# Editing a minibinder against peptidase U32

The target is a bacterial peptidase U32, or possibly one domain of it, and the binder is a 75-residue minibinder. Every structure and binding outcome here comes from computational prediction, not experiment.

Target sequence: MKKSIDALNSLGLPIGDSNVASLRSFSDGAQYRIEIPSTETPEAFQLILDEADRIGCPVHRISQGSGIQMLSDAQIKAFASLGAERNIEVCLFTTPRANFDVGGLWNAPAGKLIQWQVRGAEQIRYSLDDVFRACDLGIRSFLIADLGLIQIIKQLRNKGDLPSNLIVKSSAILAPANPSSCKLLEEIGSNTINVSTDLSTAQLSAIRQAIKVPLDVYIEAPDGLGGFVRHFETPDMIQFSAPIYVKLGLRNSTDIYPYGKQHETLAHNLTQERVRRSKLVYDLIQREMPHAIMSKVGIHHEDLGVPVL

Starting design: MVEFKLVELYLVKLKDKDGKEKIFNVFIFEYDGDSSEEDKSESADKLLKQQENVVARVLVVDKDGKHYLVVVIEL

In silico complex, binder last:
């Protein structure tokens, strides 16, 4: 028996990648939920709701990628009102984009991905200012791309300085890709983990075996995160890694970041397309895995970060 | 090793003697009945290795000779 196998066993970590069905669920017993990312404004959120109602697409969570600092108080209140009314989680991105255009790493080939980490103590403080502001306006879910900030938010929840029921989603930008890295993210305070976009179902199964929190799984990824399409793998991803958020990005779409009014028409069209593709994937799950349980739409769930009014 | 294929999943609600509602997930897997009892046991152990709150684990053969593993998880 190799020392490496003994060592991982002694730490309660998986020793190999194999497809082992998941027996874990969300608190309601469901295996999956639907998430629409890149919802940058309350107007885009309303378009999601209109399109989802028109075509019968279930939606449990929307997430935003441009940052809380890019939203006015009125926009945050509108996000919160729409989410609270519909019992949909509204997950806002915390990283200040101060380094996006001016950081030295921006000019490196991988710079867009790695410059999301906050720099210095002041950017942590800016991120916290946005978290406090968003919480005061009713938001209860945050997407975080910085390890230190995740841990700070956990400590503040424990101290009562932030609501204890916040949902913290670690971003795919952190690229967690193995059981130990995901366990670390869980331990420092992630309530859901957006795993690396390129994992096999066996690798997802290994991660699932190591942690209790839900995974967020891109079944179609934007070009900056790999640009792949894995719709037909979704039933297996559910079976081997549930509970999961099935997350619908778009491949081969014009980049809307950094977001602004100049991108609004395109962003709205892309948002409606994400809903259409989410419906197609929902239909695929219903055909290929009819026994899979999805969370009910439009009702409260304990582990869903729905805004408060 | 035995491959367990999930074929049914039920959410079951029951009330206990005090009227308290209890919620269970009932997983039903198919598997190949030609496997040895050792392989079946080892594969089931692997499936359940880190799962807490398993209240039942039963190997079942139906009237047609099909083989199932039934796992009940209390939520």
């Amino acid at each position: 028996m190799k020392k490496s196998i003994d060592a991982l066993n002694s730490l309660g970590l998986p020793i190999g990648d194999s497809n082992v069905a998941s027996l874990r669920s969300f608190s309601d017993g469901a295996q999956y939920r639907i998430e629409i990312p890149s919802t940058e404004t309350p107007e885009a959120f309303q378009l999601i709701l209109d399109e989802a109602d028109r075509i019968g697409c279930p939606v449990h969570r929307i997430s935003q990628g441009s940052g809380i600092q890019m939203l006015s108080d009125a926009q945050i209140k509108a996000f919160a009102s729409l989410g609270a009314e519909r019992n949909i989680e509204v997950c806002l991105f915390t990283t200040p984009r101060a380094n996006f255009d001016v950081g030295g790493l921006w000019n490196a080939p991988a710079g867009k991905l790695i410059q999301w980490q906050v720099r210095g103590a002041e950017q942590i403080r800016y991120s916290l200012d946005d978290v406090f502001r968003a919480c005061d306006l009713g938001i209860r879910s945050f997407l975080i791309a910085d390890l230190g900030l995740i841990q700070i938010i956990k400590q503040l929840r424990n101290k009562g300085d932030l609501p204890s029921n916040l949902i913290v989603k670690s971003s795919a930008i952190l690229a967690p890709a193995n059981p130990s890295s995901c366990k670390l993210l869980e331990e420092i305070g992630s309530n859901t983990i957006n795993v690396s976009t390129d994992l096999s179902t066996a690798q997802l199964s290994a991660i699932r075996q190591a942690i209790k929190v839900p995974l967020d799984v891109y079944i179609e990824a934007p070009d900056g995160l790999g640009g792949f399409v894995r719709h037909f793998e979704t039933p297996d991803m559910i079976q081997f890694s549930a509970p999961i958020y099935v997350k619908l990005g778009l491949r081969n779409s014009t980049d809307i970041y950094p977001y602004g009014k100049q991108h609004e028409t395109l962003a709205h069209n892309l948002t409606q397309e994400r809903v259409r593709r989410s419906k197609l994937v929902y239909d695929l799950i219903q055909r290929e895995m009819p026994h899979a349980i999805m969370s009910k739409v439009g009702i409260h769930h304990e582990d869903l970060g729905v805004p408060v009014l | 090793m035995v491959e367990f294929k999930l074929v049914e999943l039920y959410l079951v609600k029951l009330k206990d003697k005090d009227g308290k509602e209890k919620i269970f997930n009932v997983f039903i897997f198919e598997y190949d009945g030609d496997s040895s009892e050792e392989d079946k046991s080892e594969s089931a152990d692997k499936l359940l290795k880190q799962q807490e709150n398993v209240v039942a684990r039963v190997l079942v053969v139906d009237k047609d000779g099909k083989h199932y593993l039934v796992v009940v998880i209390e939520l």

The starting design sits mostly on target loops. Its first strand runs past the target's Gln239 and His291, making backbone hydrogen bonds through Leu6 and Val7, while its Leu9 rests on target Gln31 and Ile293. Binder residues Phe27, Phe29, Leu47, Gln51 and Ile73 gather around target Leu23, with Phe29 and Leu47 also reaching Ala21.

Each design is made from the best one so far, which I call the reference. Edits always name binder residues.

## Design 1: Asn25Trp, Phe27Trp, Lys46Glu

Asn25 hydrogen-bonds to the backbone of target Gly29, Phe27 lies against target Leu23, and Lys46 touches target Ser18 and Val20. Together these edits are predicted to hurt binding badly, so the start remains the reference.

No reliable bound arrangement emerges. The tryptophans may crowd the target loop, but the charge reversal at 46 could also contribute.

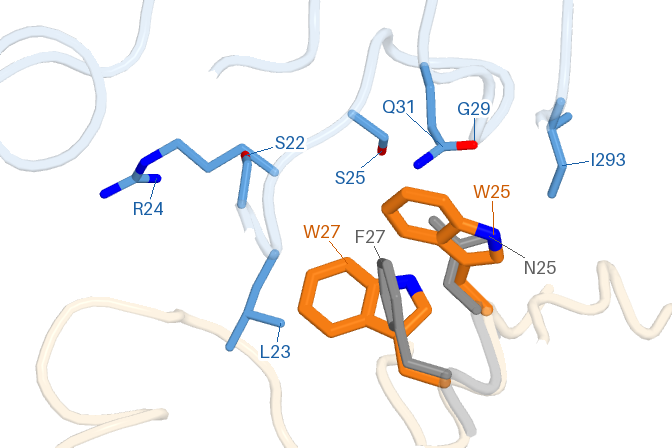
Asn25Trp and Phe27Trp near target Leu23 and Gly29, with old side chains gray, new ones orange and target residues blue. These views use one predicted model apiece and draw its polar contacts as dashes; the text goes by what most predictions agree on, which may be fewer bonds.

## Design 2: Leu59Lys

Leu59, on the third strand, has no lasting contact with the target. The Leu59Lys variant is predicted to bind more avidly than the reference, and replaces it.

Lysine makes no steady contact either, so the interface doesn't explain the gain. It may simply suit the binder's own surface better.

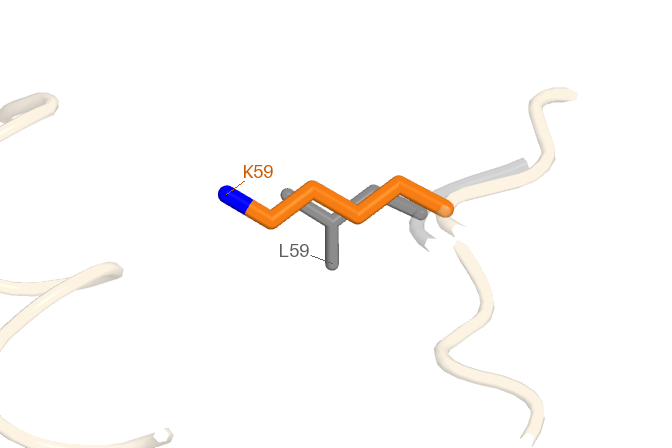
Leu59Lys, with no target residue close enough to draw.

## Design 3: Phe27Thr, Gln50Asp

Phe27 rests on target Leu23. In the reference, Gln50 hydrogen-bonds to the backbone of target Gly12 and, through its own backbone, to Arg24. This variant is predicted to be much the weaker binder, and is dropped.

Thr27 still meets Leu23, but the shorter Asp50 loses those hydrogen bonds and only grazes Arg24. Binder Leu6 also loses its bond to target His291, and binder Lys13 sits near the like-charged target Lys296. Reduced nonpolar cover at 27 and reduced reach at 50 are both plausible causes.

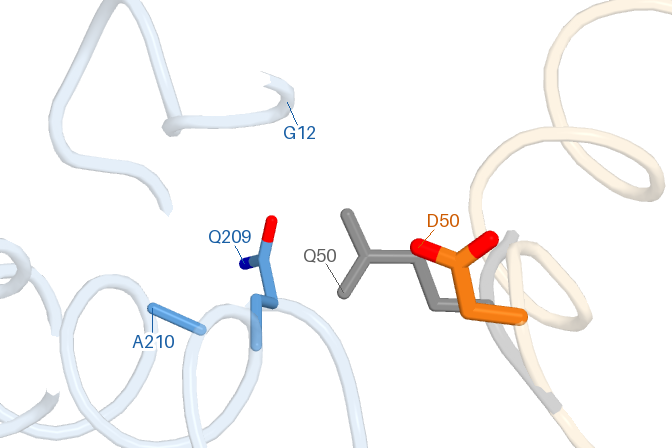
Gln50Asp with target Gly12, Gln209 and Ala210.

## Design 4: Phe4His, Phe27Gly, Leu47His

Phe4 skims target Ala21 and Gln239, Phe27 contacts Leu23, and Leu47 covers both Ala21 and Leu23. The combination sharply hurts predicted binding and is discarded.

The binder has no dependable placement. Removing one side chain beside Leu23 and making another polar probably undermines the hydrophobic cluster, though the edits can't be separated.

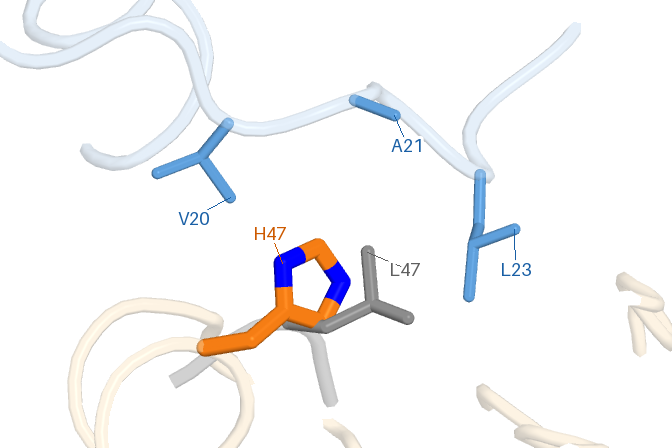
Leu47His with target Val20, Ala21 and Leu23.

## Design 5: Val7Ile, Leu11Tyr

Val7 makes a backbone hydrogen bond to target His291, and Leu11 brushes target Asp28, Gly29 and Ile293. This variant is predicted to bind less avidly than the reference, which stays.

Ile7 keeps the backbone bond. Tyr11 settles against Asp28 and Gly29 but leaves Ile293. That shift could be the cost, although Val7Ile may share the blame.

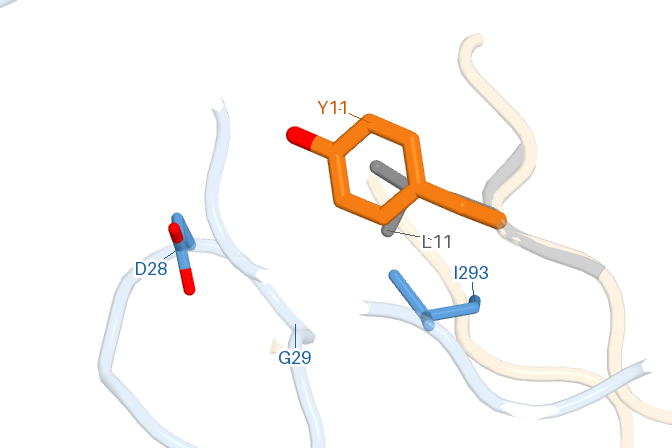
Leu11Tyr with target Asp28, Gly29 and Ile293.

## Design 6: Leu6Thr, Leu9Ala, Phe27Met

Leu6 lies against target Gln239 and His291, Leu9 against Gln31 and Ile293, and Phe27 against Leu23. The resulting design is modelled as a far weaker binder and is set aside.

Thr6 retains the backbone bonds but loses the side-chain packing. Ala9 reaches only Ile293, while Met27 still touches Leu23. Binder Leu11 and Gln50 pick up contacts, apparently too little to make up for trimming hydrophobic side chains across the interface.

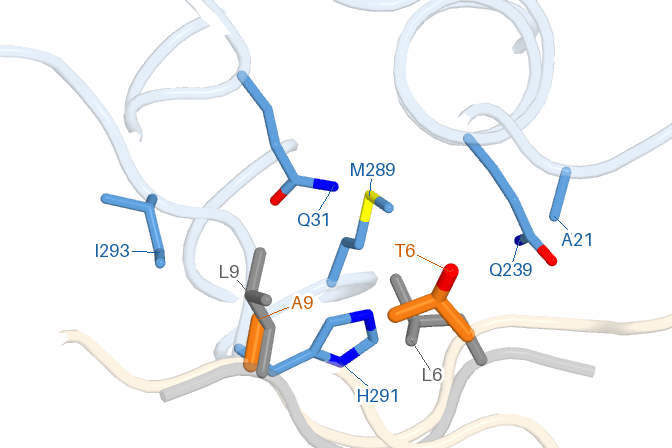
Leu6Thr and Leu9Ala near target Gln31, Gln239, His291 and Ile293.

## Design 7: Phe27Ile

Here the only edit is to Phe27, the ring against target Leu23. It is predicted to hurt binding severely, so phenylalanine stays.

Ile27 still contacts Leu23, while the binder's Leu6 bond to His291 disappears and its Lys13 approaches target Lys296. This isolated edit shows that being hydrophobic isn't enough at 27. My inference is that the flat phenyl ring fills the space in a way a branched side chain cannot.

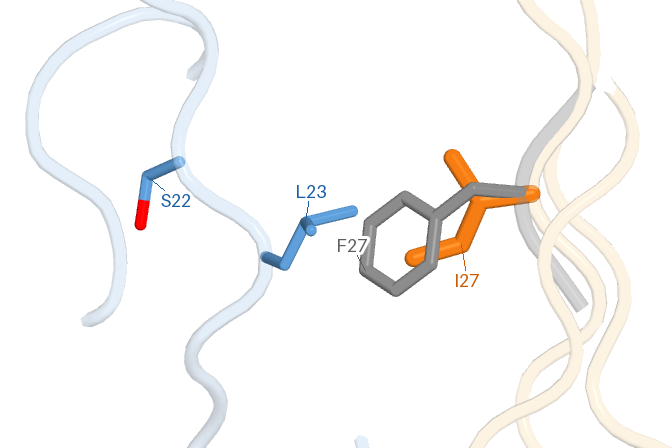
Phe27Ile with target Ser22 and Leu23.

## Design 8: Leu48Val, Leu75Lys

Leu48 has only glancing contact with target Leu23, and the terminal Leu75 rests on target Gly29. This variant is expected to bind less avidly than the reference, and neither edit is kept.

Val48 now sits against Leu23, and Lys75 hydrogen-bonds to target Ser25 and the Phe26 backbone. Meanwhile, binder Leu6 and Val7 lose their bonds to His291, and Leu47 leaves Leu23. The new contacts seem to come at the price of the original seating.

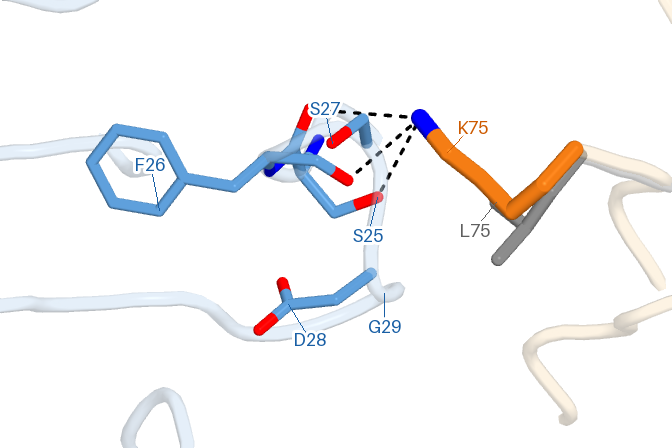
Leu75Lys beside the target loop from Ser25 to Gly29.

## Design 9: Glu8Lys, Leu11Asp

Glu8 grazes target His291, and Leu11 lightly touches Asp28, Gly29 and Ile293. This variant is computed to be the weaker binder, leaving the reference unchanged.

Lys8 remains marginal, Asp11 contacts only Ile293, and binder Leu6 again loses its His291 bond. A carboxylate near target Asp28 may be unwelcome, but the charge reversal at 8 is an alternative explanation.

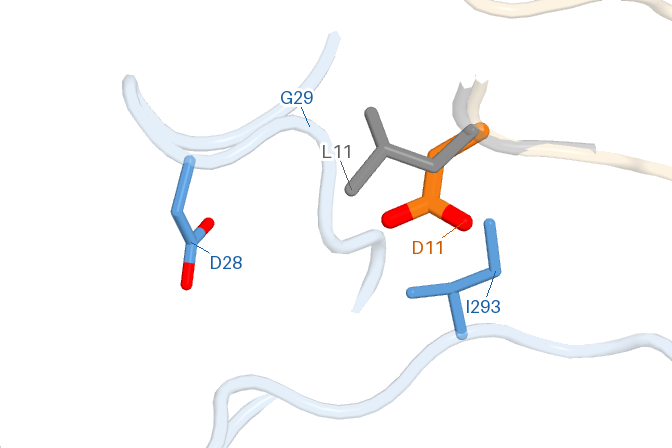
Leu11Asp with target Asp28, Gly29 and Ile293.

## Design 10: Val7Tyr, Phe27Ala

Val7 bonds through its backbone to target His291, and Phe27 covers Leu23. The pair of edits greatly hurts predicted binding and is not carried forward.

The complex has no trustworthy geometry. Losing the ring at 27 could be enough, given design 7, so this says little about tyrosine at 7.

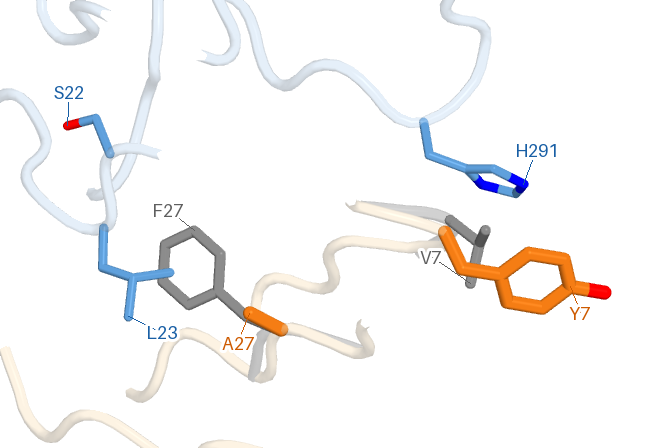
Phe27Ala and Val7Tyr with target Ser22, Leu23 and His291.

## Design 11: Val7Thr

Val7 meets target His291 through a backbone hydrogen bond. The Val7Thr variant is predicted to bind about as well as the reference, which is retained.

Thr7 preserves that bond, and binder Gln50 gains contact with target Gln209. Threonine resembles valine in shape and suits a strand, which probably suffices where the backbone makes the contact.

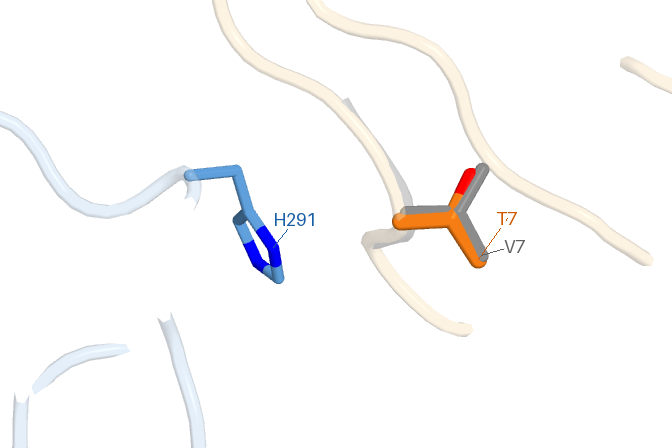
Val7Thr with target His291.

## Design 12: Val71Ile

Val71, on the fourth strand, only just reaches target Leu23. The variant is predicted to be neither stronger nor weaker, so valine stays.

Ile71 gains no real hold on Leu23. The binder's Leu6 bond to His291 vanishes here too, suggesting that its loss alone doesn't explain the earlier setbacks.

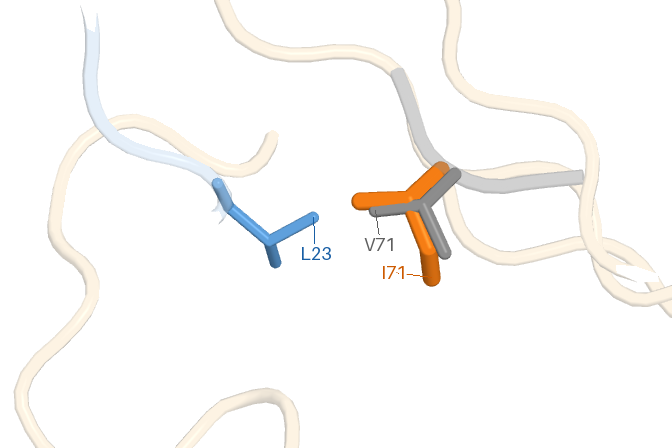
Val71Ile with target Leu23.

## Design 13: Leu11Gln, Asp34Asn

Leu11 skims target Asp28, Gly29 and Ile293, while Asp34 has no persistent target contact. These edits are predicted to help binding, and both join Leu59Lys in the new reference.

Gln11 hydrogen-bonds to the Asp28 backbone and lies against Ile293, a combination neither tyrosine nor aspartate achieved. A long, neutral amide plausibly suits this partly polar spot. Asn34 makes no steady contact, but removing its charge may also contribute.

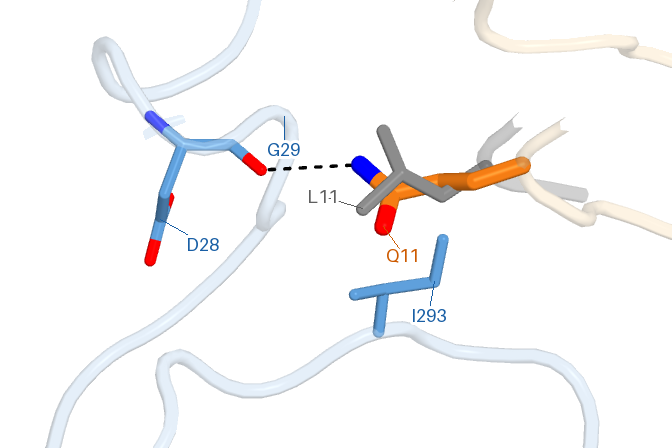
Leu11Gln with target Asp28, Gly29 and Ile293.

## Design 14: Leu47Phe, Gln51Val, Glu52Asp

Leu47 covers target Ala21 and Leu23, Gln51 touches Leu23, and Glu52 forms a salt bridge with target Lys212. This variant is predicted to bind more avidly and becomes the reference, with all three edits.

Phe47 extends the packing to Val20, and Val51 contacts both Leu23 and Arg24. Binder Gln50 gains hydrogen bonds to the Ala21 and Leu23 backbone. The salt bridge is lost, as are binder Lys46's contacts with Ser18 and Val20. A closer fit around the loop seems to outweigh those losses, though no single edit can take the credit.

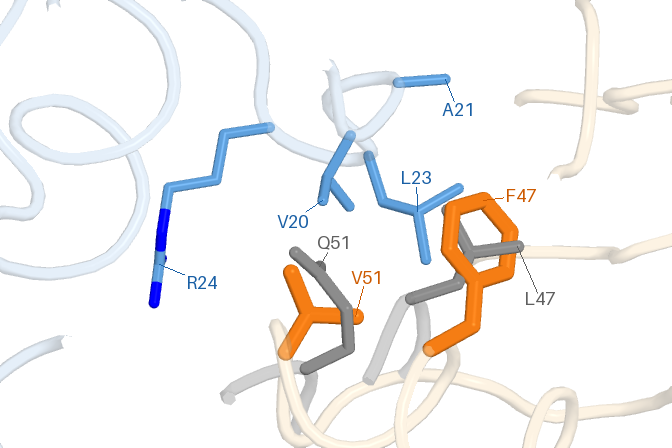
Leu47Phe and Gln51Val with target Val20, Ala21, Leu23 and Arg24.

## Design 15: Lys5Arg, Val7Thr, Ile73Val

Lys5 brushes target Gln239, Val7 bonds to His291, and Ile73 rests on Leu23. This variant's predicted binding is about level with the reference, so the edits are not adopted.

Arg5 stays peripheral, Thr7 keeps the backbone bond, and Val73 loses steady contact with the target. Position 73 thus appears less critical than 27.

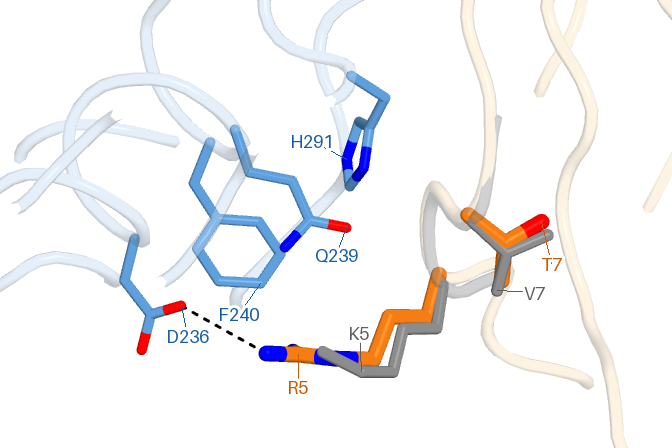
Val7Thr and Lys5Arg near target Gln239 and His291.

## What this target wants from a binder

The best design overall is design 14, carrying Leu11Gln, Asp34Asn, Leu47Phe, Gln51Val, Glu52Asp and Leu59Lys. It is predicted to bind far better than the start, with a confidently modelled interface.

Final design: MVEFKLVELYQVKLKDKDGKEKIFNVFIFEYDGNSSEEDKSESADKFLKQVDNVVARVKVVDKDGKHYLVVVIEL

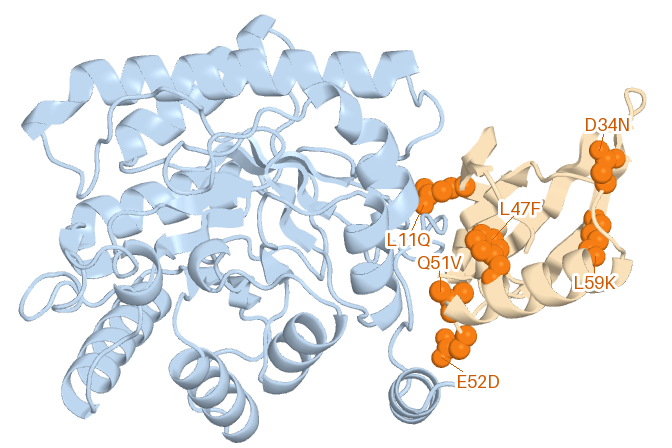
The final complex, with the target pale blue, the binder pale orange and side chains that differ from the start as orange spheres.

The predictions favor a fitted hydrophobic cluster around target Val20, Ala21 and Leu23, built from binder Phe27, Phe29, Phe47 and Val51. Phe27 has the strongest support: every design replacing it fares far worse, although only isoleucine is tried alone.

Around that cluster, they favor neutral amides that reach the target backbone: Gln11 to Asp28, Asn25 to Gly29, and Gln50 to Ala21 and Leu23. On the first strand, the best design keeps leucines at 6 and 9 and backbone bonds to target Gln239 and His291, with valine or threonine tolerated at 7. Away from the interface, lysine is preferred to leucine at 59.

Above all, the predictions argue against replacing Phe27. More tentatively, since these edits come in combinations, they disfavor shrinking 6, 9 or 50, histidine at 47, tyrosine or aspartate at 11, and new contacts at the binder's tail that cost it its hold on His291.